# Varying a minibinder against a DinB superfamily protein

A tyrosine sits in a loop of the target, a bacterial DinB superfamily protein, beside a helix bearing hydrophobic side chains. Lysines and arginines surround this site, which a 92-residue minibinder faces with its strands and loops. All structures and binding outcomes here are computed, and none is measured.

Target sequence: MDNKKILNQFNKKANEWLVDLRMMDEEVIQIKPSETSWSISEVYDHVMRVARSYQIPNLQKSVTELAKRKKRKNKYGIAIFDLGYRKDVHIKMEKFPKPLVEAFTPAKRDKRDLVKDFLSFIKEVNELQDILEKSGKDHKQYHFMFGDINTREWFSLIELHIWLHDKQKAKIKRYIETKELCIEC

Starting binder: MKFKDVDVEKLNYEVDIDEDGNYFVFVEDEDESIGLEAKYVNDKLAKFSLFNEDLGFKQEDAESLSELDDEERKYAKKVIEIAEKKVEEAKQ

Backbone model:
């Protein structure tokens, strides 16, 4: 999938998320389905944290001359990037490298701050377009789940990651709606 | 190890289904260095990727066997024949 198509798909989903966030009350975005589940606000925060702490920095490193390499992505990388495998891989975060677990763990965010930050996030992702145009297939950085992936593949993860969490967001919204309708239960 | 030397019967075959209902077969040796991954759409082979790290790295993506060189084609044909049986087994 080319860079323009990836960016368009990201912008479409991210703008849907922005609209959804604006439409939900502060109380609604803070509801957690269980003690071990994330609220809507935490899902938004998580997507931004992963992008800012891991995906974007490695994308930026991948375009340097020192990052050129022939080493390839692993079988999971082939499935996702080359064959279009799109499945929620329920790999628990506790099995990730410890520094990534800490970086990826979301915090509770109030609505006003989250809306402002998410707008900034959309801009940050769109600004990566210029870097992508300067990259080649040998411009790579190691990803702990996928092996050595190139700059375009790093960029596509930002879109893929929001798409995967869109399903989680929908589940949380259904929980909230069911609970609001089931007052007599 | 070259593709021609691989005993395809001894490879590990794993079948999965994605959220769009497409079947995937993941095939690799014990060291995860030689293998093939295949996507099936509506019960037809749609796309596949073969790889061999023992040759300094080689990965080839294809939609049909005719896109491959002779050695790759012979290997992929054998693997795909077994993979298709695994897909049929998974449906039952």
């Amino acid at each position: 999938m080319d860079n323009k198509k990836i960016l368009n798909q990201f912008n479409k989903k991210a703008n849907e998320w922005l609209v959804d966030l604006r439409m939900m009350d502060e109380e609604v975005i803070q509801i957690k389905p269980s003690e071990t589940s994330w609220s809507i606000s935490e899902v938004y925060d998580h997507v931004m944290r992963v992008a800012r702490s891991y995906q974007i920095p490695n994308l930026q490193k991948s375009v340097t001359e020192l990052a050129k390499r022939k080493k390839r992505k692993n079988k999971y990388g082939i499935a996702i990037f080359d064959l279009g495998y799109r499945k929620d891989v329920h790999i628990k975060m506790e099995k990730f490298p410890k520094p990534l677990v800490e970086a990826f763990t979301p915090a509770k965010r109030d609505k006003r701050d989250l809306v402002k930050d998410f707008l900034s996030f959309i801009k940050e992702v769109n600004e990566l377009q210029d870097i992508l145009e300067k990259s080649g297939k040998d411009h790579k950085q190691y990803h702990f789940m996928f092996g050595d992936i190139n700059t375009r593949e790093w960029f596509s993860l930002i879109e893929l990651h929001i798409w995967l969490h869109d399903k989680q967001k929908a589940k949380i919204k259904r929980y909230i709606e069911t609970k609001e309708l089931c007052i007599e239960c | 190890m070259k593709f021609k030397d691989v005993d395809v019967e001894k490879l590990n075959y794993e079948v999965d289904i994605d959220e769009d209902g497409n079947y995937f077969v993941f095939v690799e040796d014990e060291d995860e260095s030689i293998g093939l991954e295949a996507k099936y759409v509506n019960d037809k082979l749609a796309k596949f990727s073969l790889f061999n790290e023992d040759l300094g790295f080689k990965q080839e993506d294809a939609e049909s066997l005719s896109e491959l060189d002779d050695e790759e084609r012979k290997y992929a044909k054998k693997v795909i024949e077994i993979a298709e049986k695994k897909v049929e087994e998974a449906k039952q």

Each trial makes one replacement in the parent, meaning the best design so far.

## Trial 1: E37K

With E37K in strand 3, predicted binding is far weaker. Binder Glu37 lies against target Lys75 and Ile78 and hydrogen-bonds to the Ala79 backbone, whereas the variant cannot be placed reliably. A positive charge beside Lys75 is probably repelled.

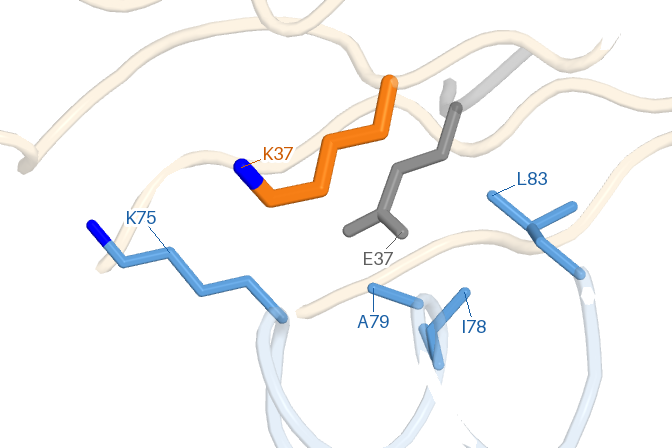
E37K near target Lys75, Ile78, Ala79 and Leu83, with the old side chain gray, the new one orange and target residues blue. Dashes in these pictures mark polar contacts in a single prediction; the discussion ignores those that don't recur across predictions.

## Trial 2: D16W

D16W, in strand 1, scores below the parent. Binder Asp16 hydrogen-bonds to target Tyr85 and forms a salt bridge with Lys87. Tryptophan leaves the pose uncertain, perhaps because its bulky ring suits these polar contacts poorly.

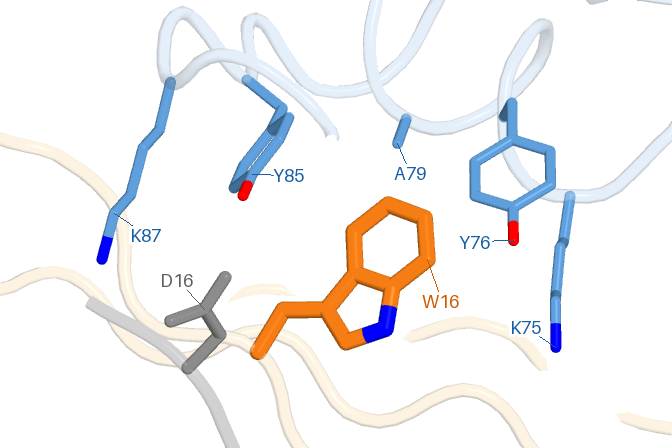
D16W among target Lys75, Tyr76, Ala79, Tyr85 and Lys87.

## Trial 3: D16E

D16E, at the same position, gives a poorer predicted binder. The negative charge remains, yet no dependable pose emerges. A longer side chain may misalign the carboxylate with target Tyr85 and Lys87 in this parent.

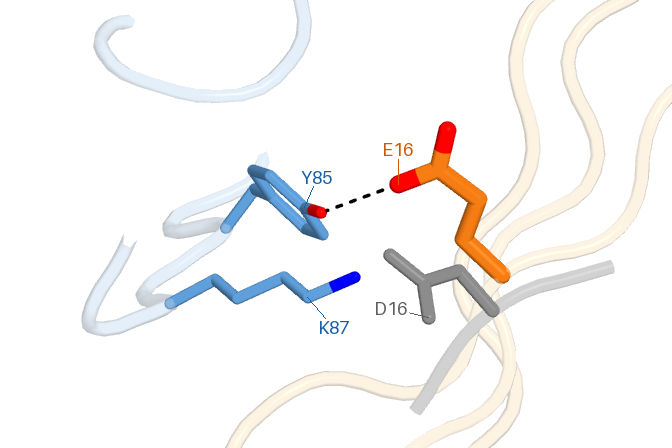
D16E beside target Tyr85 and Lys87.

## Trial 4: E53D

The loop replacement E53D scores far above the parent. Binder Glu53 has no lasting partner, but Asp53 forms a salt bridge with target Arg72, suggesting that the shorter acid positions its charge better.

Elsewhere, binder Glu19 and Glu32 gain backbone hydrogen bonds with target Arg86 and Arg72, respectively, while some packing against target Lys167 and Lys75 is lost. E53D is carried forward.

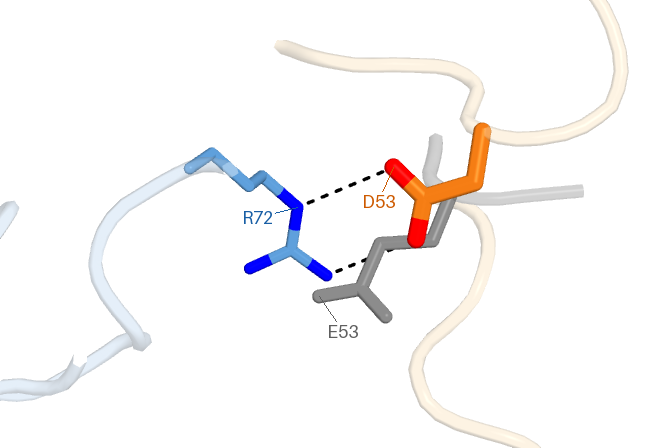
E53D beside target Arg72.

## Trial 5: D18Y

D18Y, in strand 1, makes the design far less likely to bind, by the model. Binder Asp18 rests against target Tyr85, and the variant has no trustworthy pose. There may be too little room for another ring, although the lost charge could also matter.

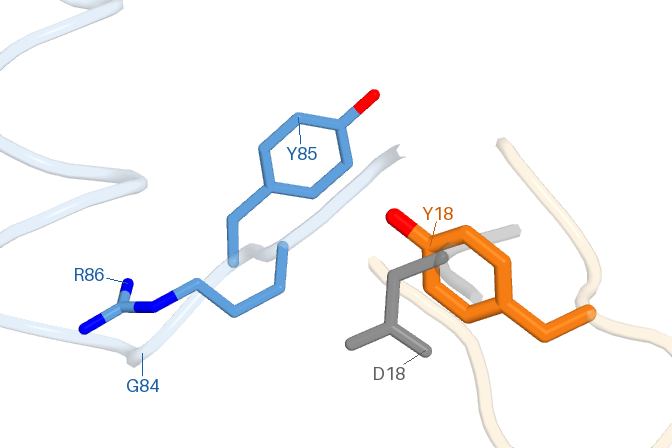
D18Y laid onto the parent's pose, near target Gly84, Tyr85 and Arg86.

## Trial 6: D53H

Predicted binding is much weaker after the loop replacement D53H. Binder Asp53 pairs with target Arg72, but the histidine variant finds no clear docking position. A mostly neutral ring presumably cannot stand in for that acid.

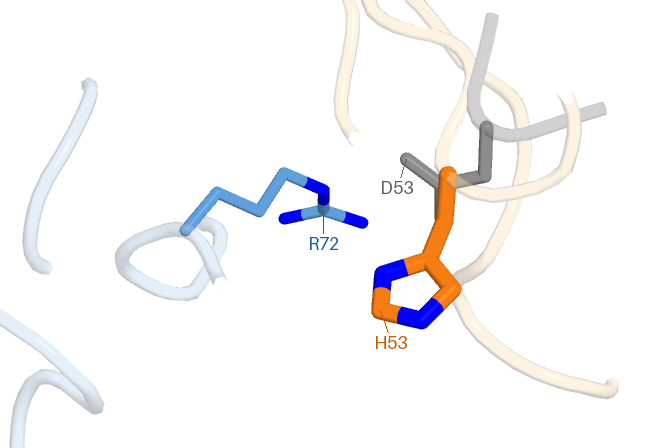
D53H beside target Arg72.

## Trial 7: E37V

E37V, in strand 3, yields a better predicted binder. Valine gives up the hydrogen bond to target Ala79, keeps the packing against Lys75 and Ile78, and adds Leu83. A small hydrophobic side chain that favors strands plausibly suits this nonpolar patch better than a charged one.

Binder Glu14 also gains a salt bridge to target Lys75, and binder Phe24 and Phe26 gain packing against the target helix, while binder Glu19 loses its packing against target Arg86. The parent now carries E53D and E37V.

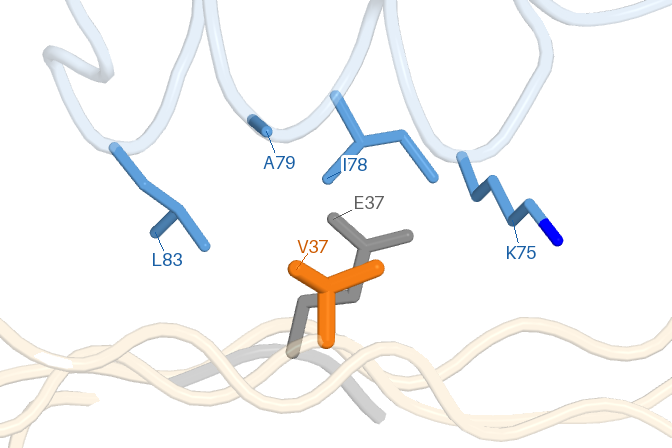
E37V among target Lys75, Ile78, Ala79 and Leu83.

## Trial 8: K74E

K74E, in the binder's first helix, scores about level with the parent and is not kept. Neither side chain touches the target consistently, which probably explains why reversing the charge matters little.

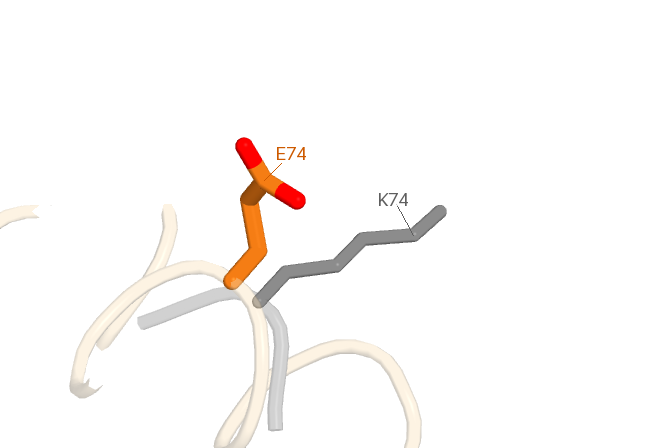
K74E, with no target residue close enough to draw.

## Trial 9: Q59H

Q59H, in strand 5, leaves predicted binding essentially unchanged, so the parent stays. Binder Gln59 touches target Ile78 and hydrogen-bonds to Asp82. Histidine keeps neither contact, and binder Lys47 and Phe57 lose contacts too. The structure does not explain why these losses are tolerated.

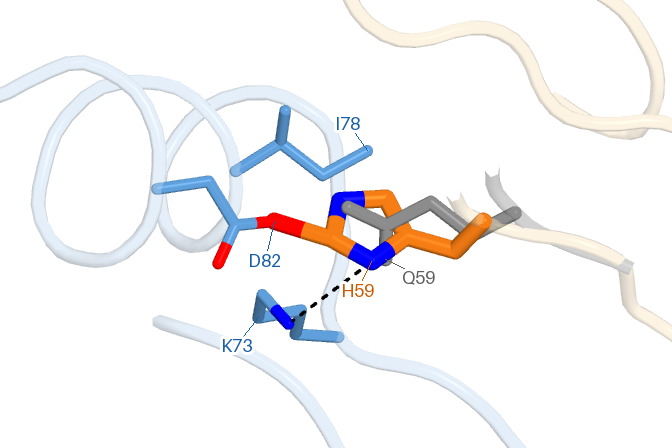
Q59H near target Lys73, Ile78 and Asp82.

## Trial 10: E19G

The loop replacement E19G scores much like the parent and is set aside. Glycine loses glutamate's salt bridge to target Lys167, its packing against Trp163 and its hydrogen bond to the Asp88 backbone. The main-chain hydrogen bond with target Arg86 needs no side chain and survives, so it may be the more useful contact.

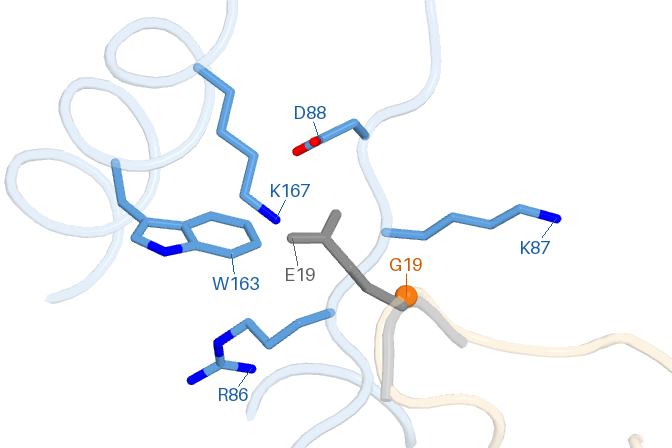
E19G near target Arg86, Asp88, Trp163 and Lys167.

## Trial 11: K47Y

With K47Y in strand 4, binding is about as likely as before, by the model. Binder Lys47 hydrogen-bonds to the backbone of target Asp82 and leans on Leu83, which tyrosine only grazes. These contacts appear dispensable, though the parent retains lysine.

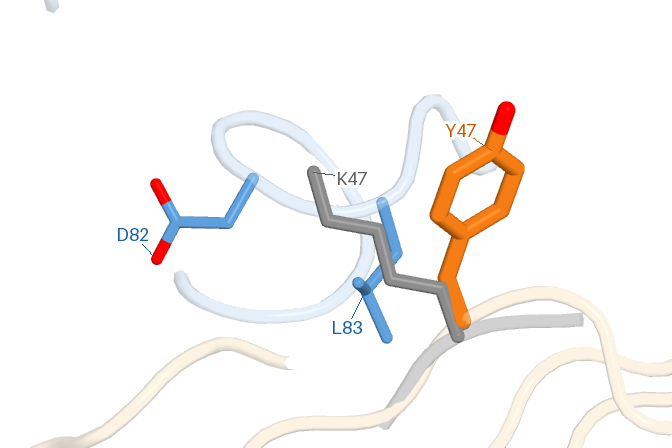
K47Y beside target Asp82 and Leu83.

## Trial 12: F57D

F57D, in a loop, gives a comparable predicted binder and is not adopted. Like phenylalanine, aspartate lies against target Lys70 and Lys71, and it adds contact with Arg72 and a salt bridge to Lys140. The cost of stripping water from the charges may offset the new pairing.

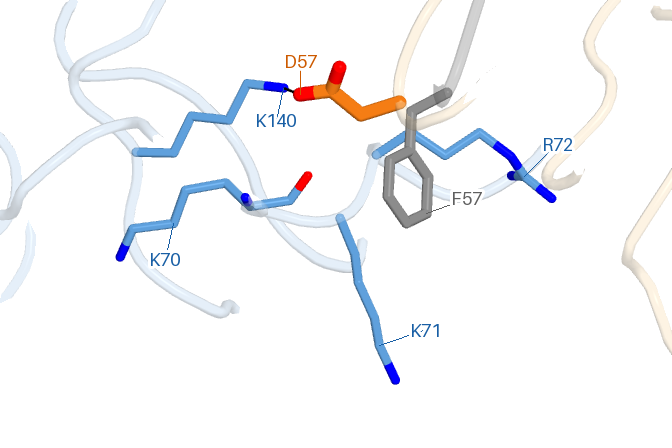
F57D among target Lys70, Lys71, Arg72 and Lys140.

## Trial 13: F51D

F51D, in strand 4, scores far below the parent. Binder Phe51 packs against target Arg72 and Ile78, while aspartate forms a salt bridge with Arg72 but loses Ile78. The charge pair apparently cannot repay the loss of hydrophobic cover over the isoleucine.

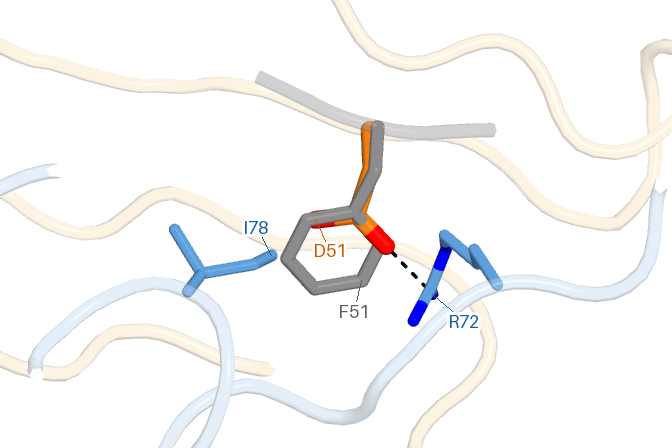
F51D beside target Arg72 and Ile78.

## Trial 14: D61V

Predicted binding holds steady with D61V in strand 5, and the parent stands. Binder Asp61 sits near the like charge of target Asp82, whereas valine packs against that residue. Since removing the apparent repulsion brings no gain, water may already screen it.

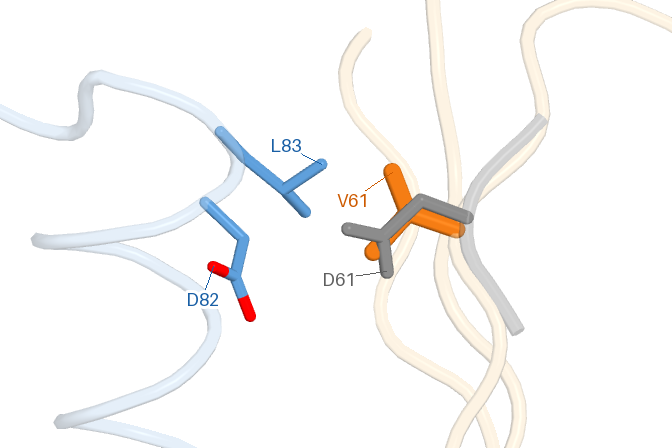
D61V near target Asp82 and Leu83.

## Trial 15: E14H

E14H, in strand 1, scores about the same as the parent and is left behind. Histidine loses the salt bridge to target Lys75 and finds no stable partner. Binder Glu32 gains contacts with target Asn74 and Lys75, which may compensate.

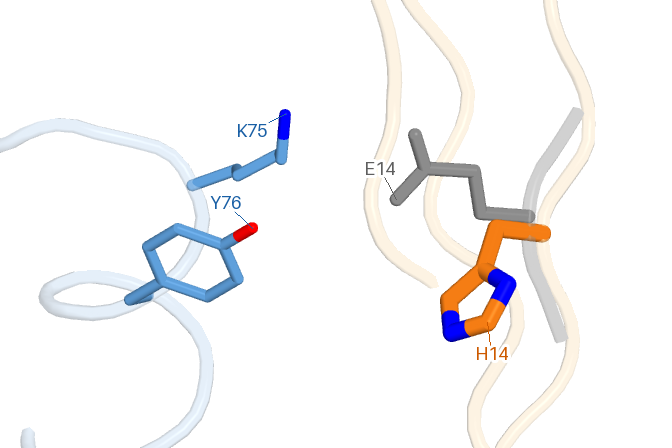
E14H near target Lys75 and Tyr76.

## Trial 16: G56W

The loop replacement G56W makes no clear difference to predicted binding and is not kept. Glycine and tryptophan both merely brush target Lys70, so the large ring probably buries little extra surface.

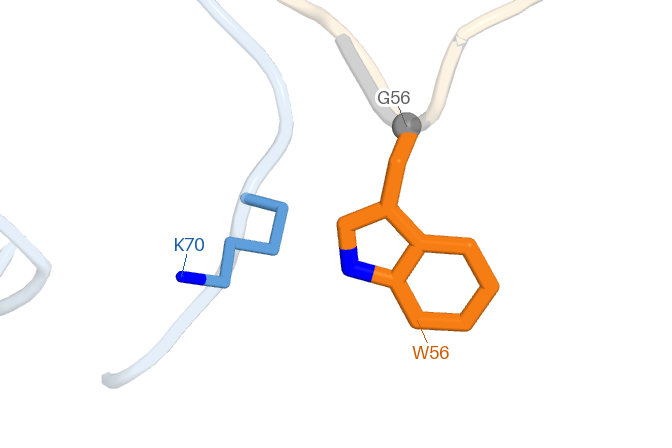
G56W near target Lys70.

## Trial 17: D53P

D53P, in a loop, weakens predicted binding. Proline loses the salt bridge to target Arg72, although binder Ser33 gains a backbone hydrogen bond to that arginine. Binder Lys47 and Gln59 also lose their hydrogen bonds to target Asp82. The missing acid is a likely cause, and proline may reshape the loop as well.

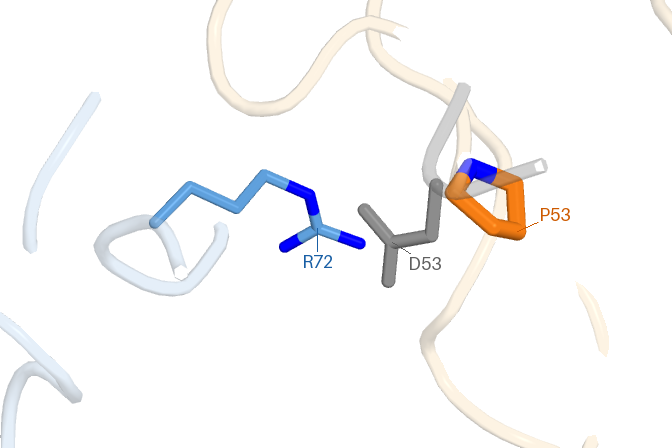
D53P beside target Arg72.

## Trial 18: D16Q

D16Q, in strand 1, scores on a par with the parent and is not adopted. Aspartate's hydrogen bond to target Tyr85 becomes packing, and its salt bridge to Lys87 becomes a hydrogen bond. Charge therefore seems unnecessary here. Glutamine is as long as glutamate, so length alone cannot explain D16E, though that trial uses a different parent.

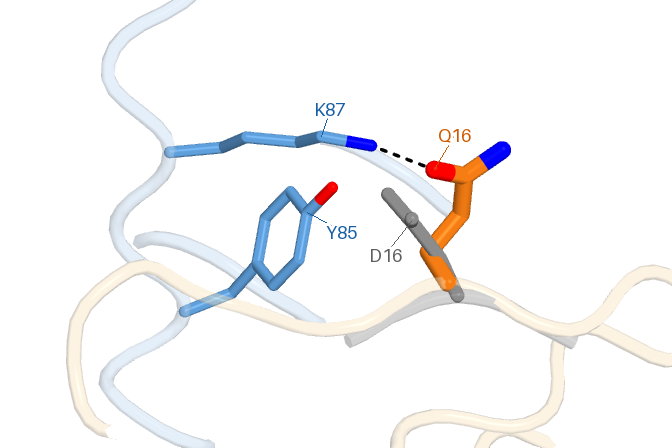
D16Q beside target Tyr85 and Lys87.

## The final design

The best design carries E53D and E37V. It scores far above the start, and its interface is predicted with confidence.

Final binder: MKFKDVDVEKLNYEVDIDEDGNYFVFVEDEDESIGLVAKYVNDKLAKFSLFNDDLGFKQEDAESLSELDDEERKYAKKVIEIAEKKVEEAKQ

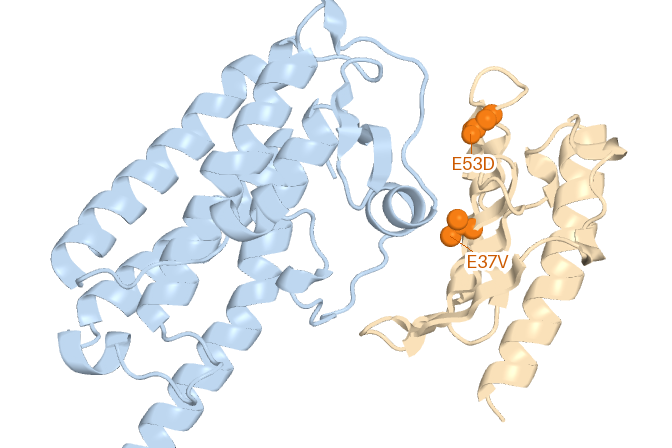
The final complex, with the target pale blue, the binder pale orange and the side chains from E37V and E53D as orange spheres.

## What this target wants

The predictions favor a hydrophobic center with well-placed polar groups around it. At binder position 37, they prefer a small nonpolar side chain against target Lys75, Ile78 and Leu83. At position 51 they favor keeping phenylalanine over target Ile78, and at 53 a short acid paired with target Arg72. Binder Phe24 and Phe26 also cover the target helix, but their contribution is untested.

Near target Tyr85 and Lys87, the model favors aspartate at binder position 18 and accepts aspartate or glutamine at 16. It disfavors large rings at either position, glutamate at 16, lysine at 37, aspartate at 51, and histidine or proline at 53. Binder positions 14, 19, 47, 56, 57, 59, 61 and 74 each tolerate the one replacement tried. Although the site is rich in positive charge, an added salt bridge does not by itself strengthen predicted binding, and it should not come at the expense of the central packing.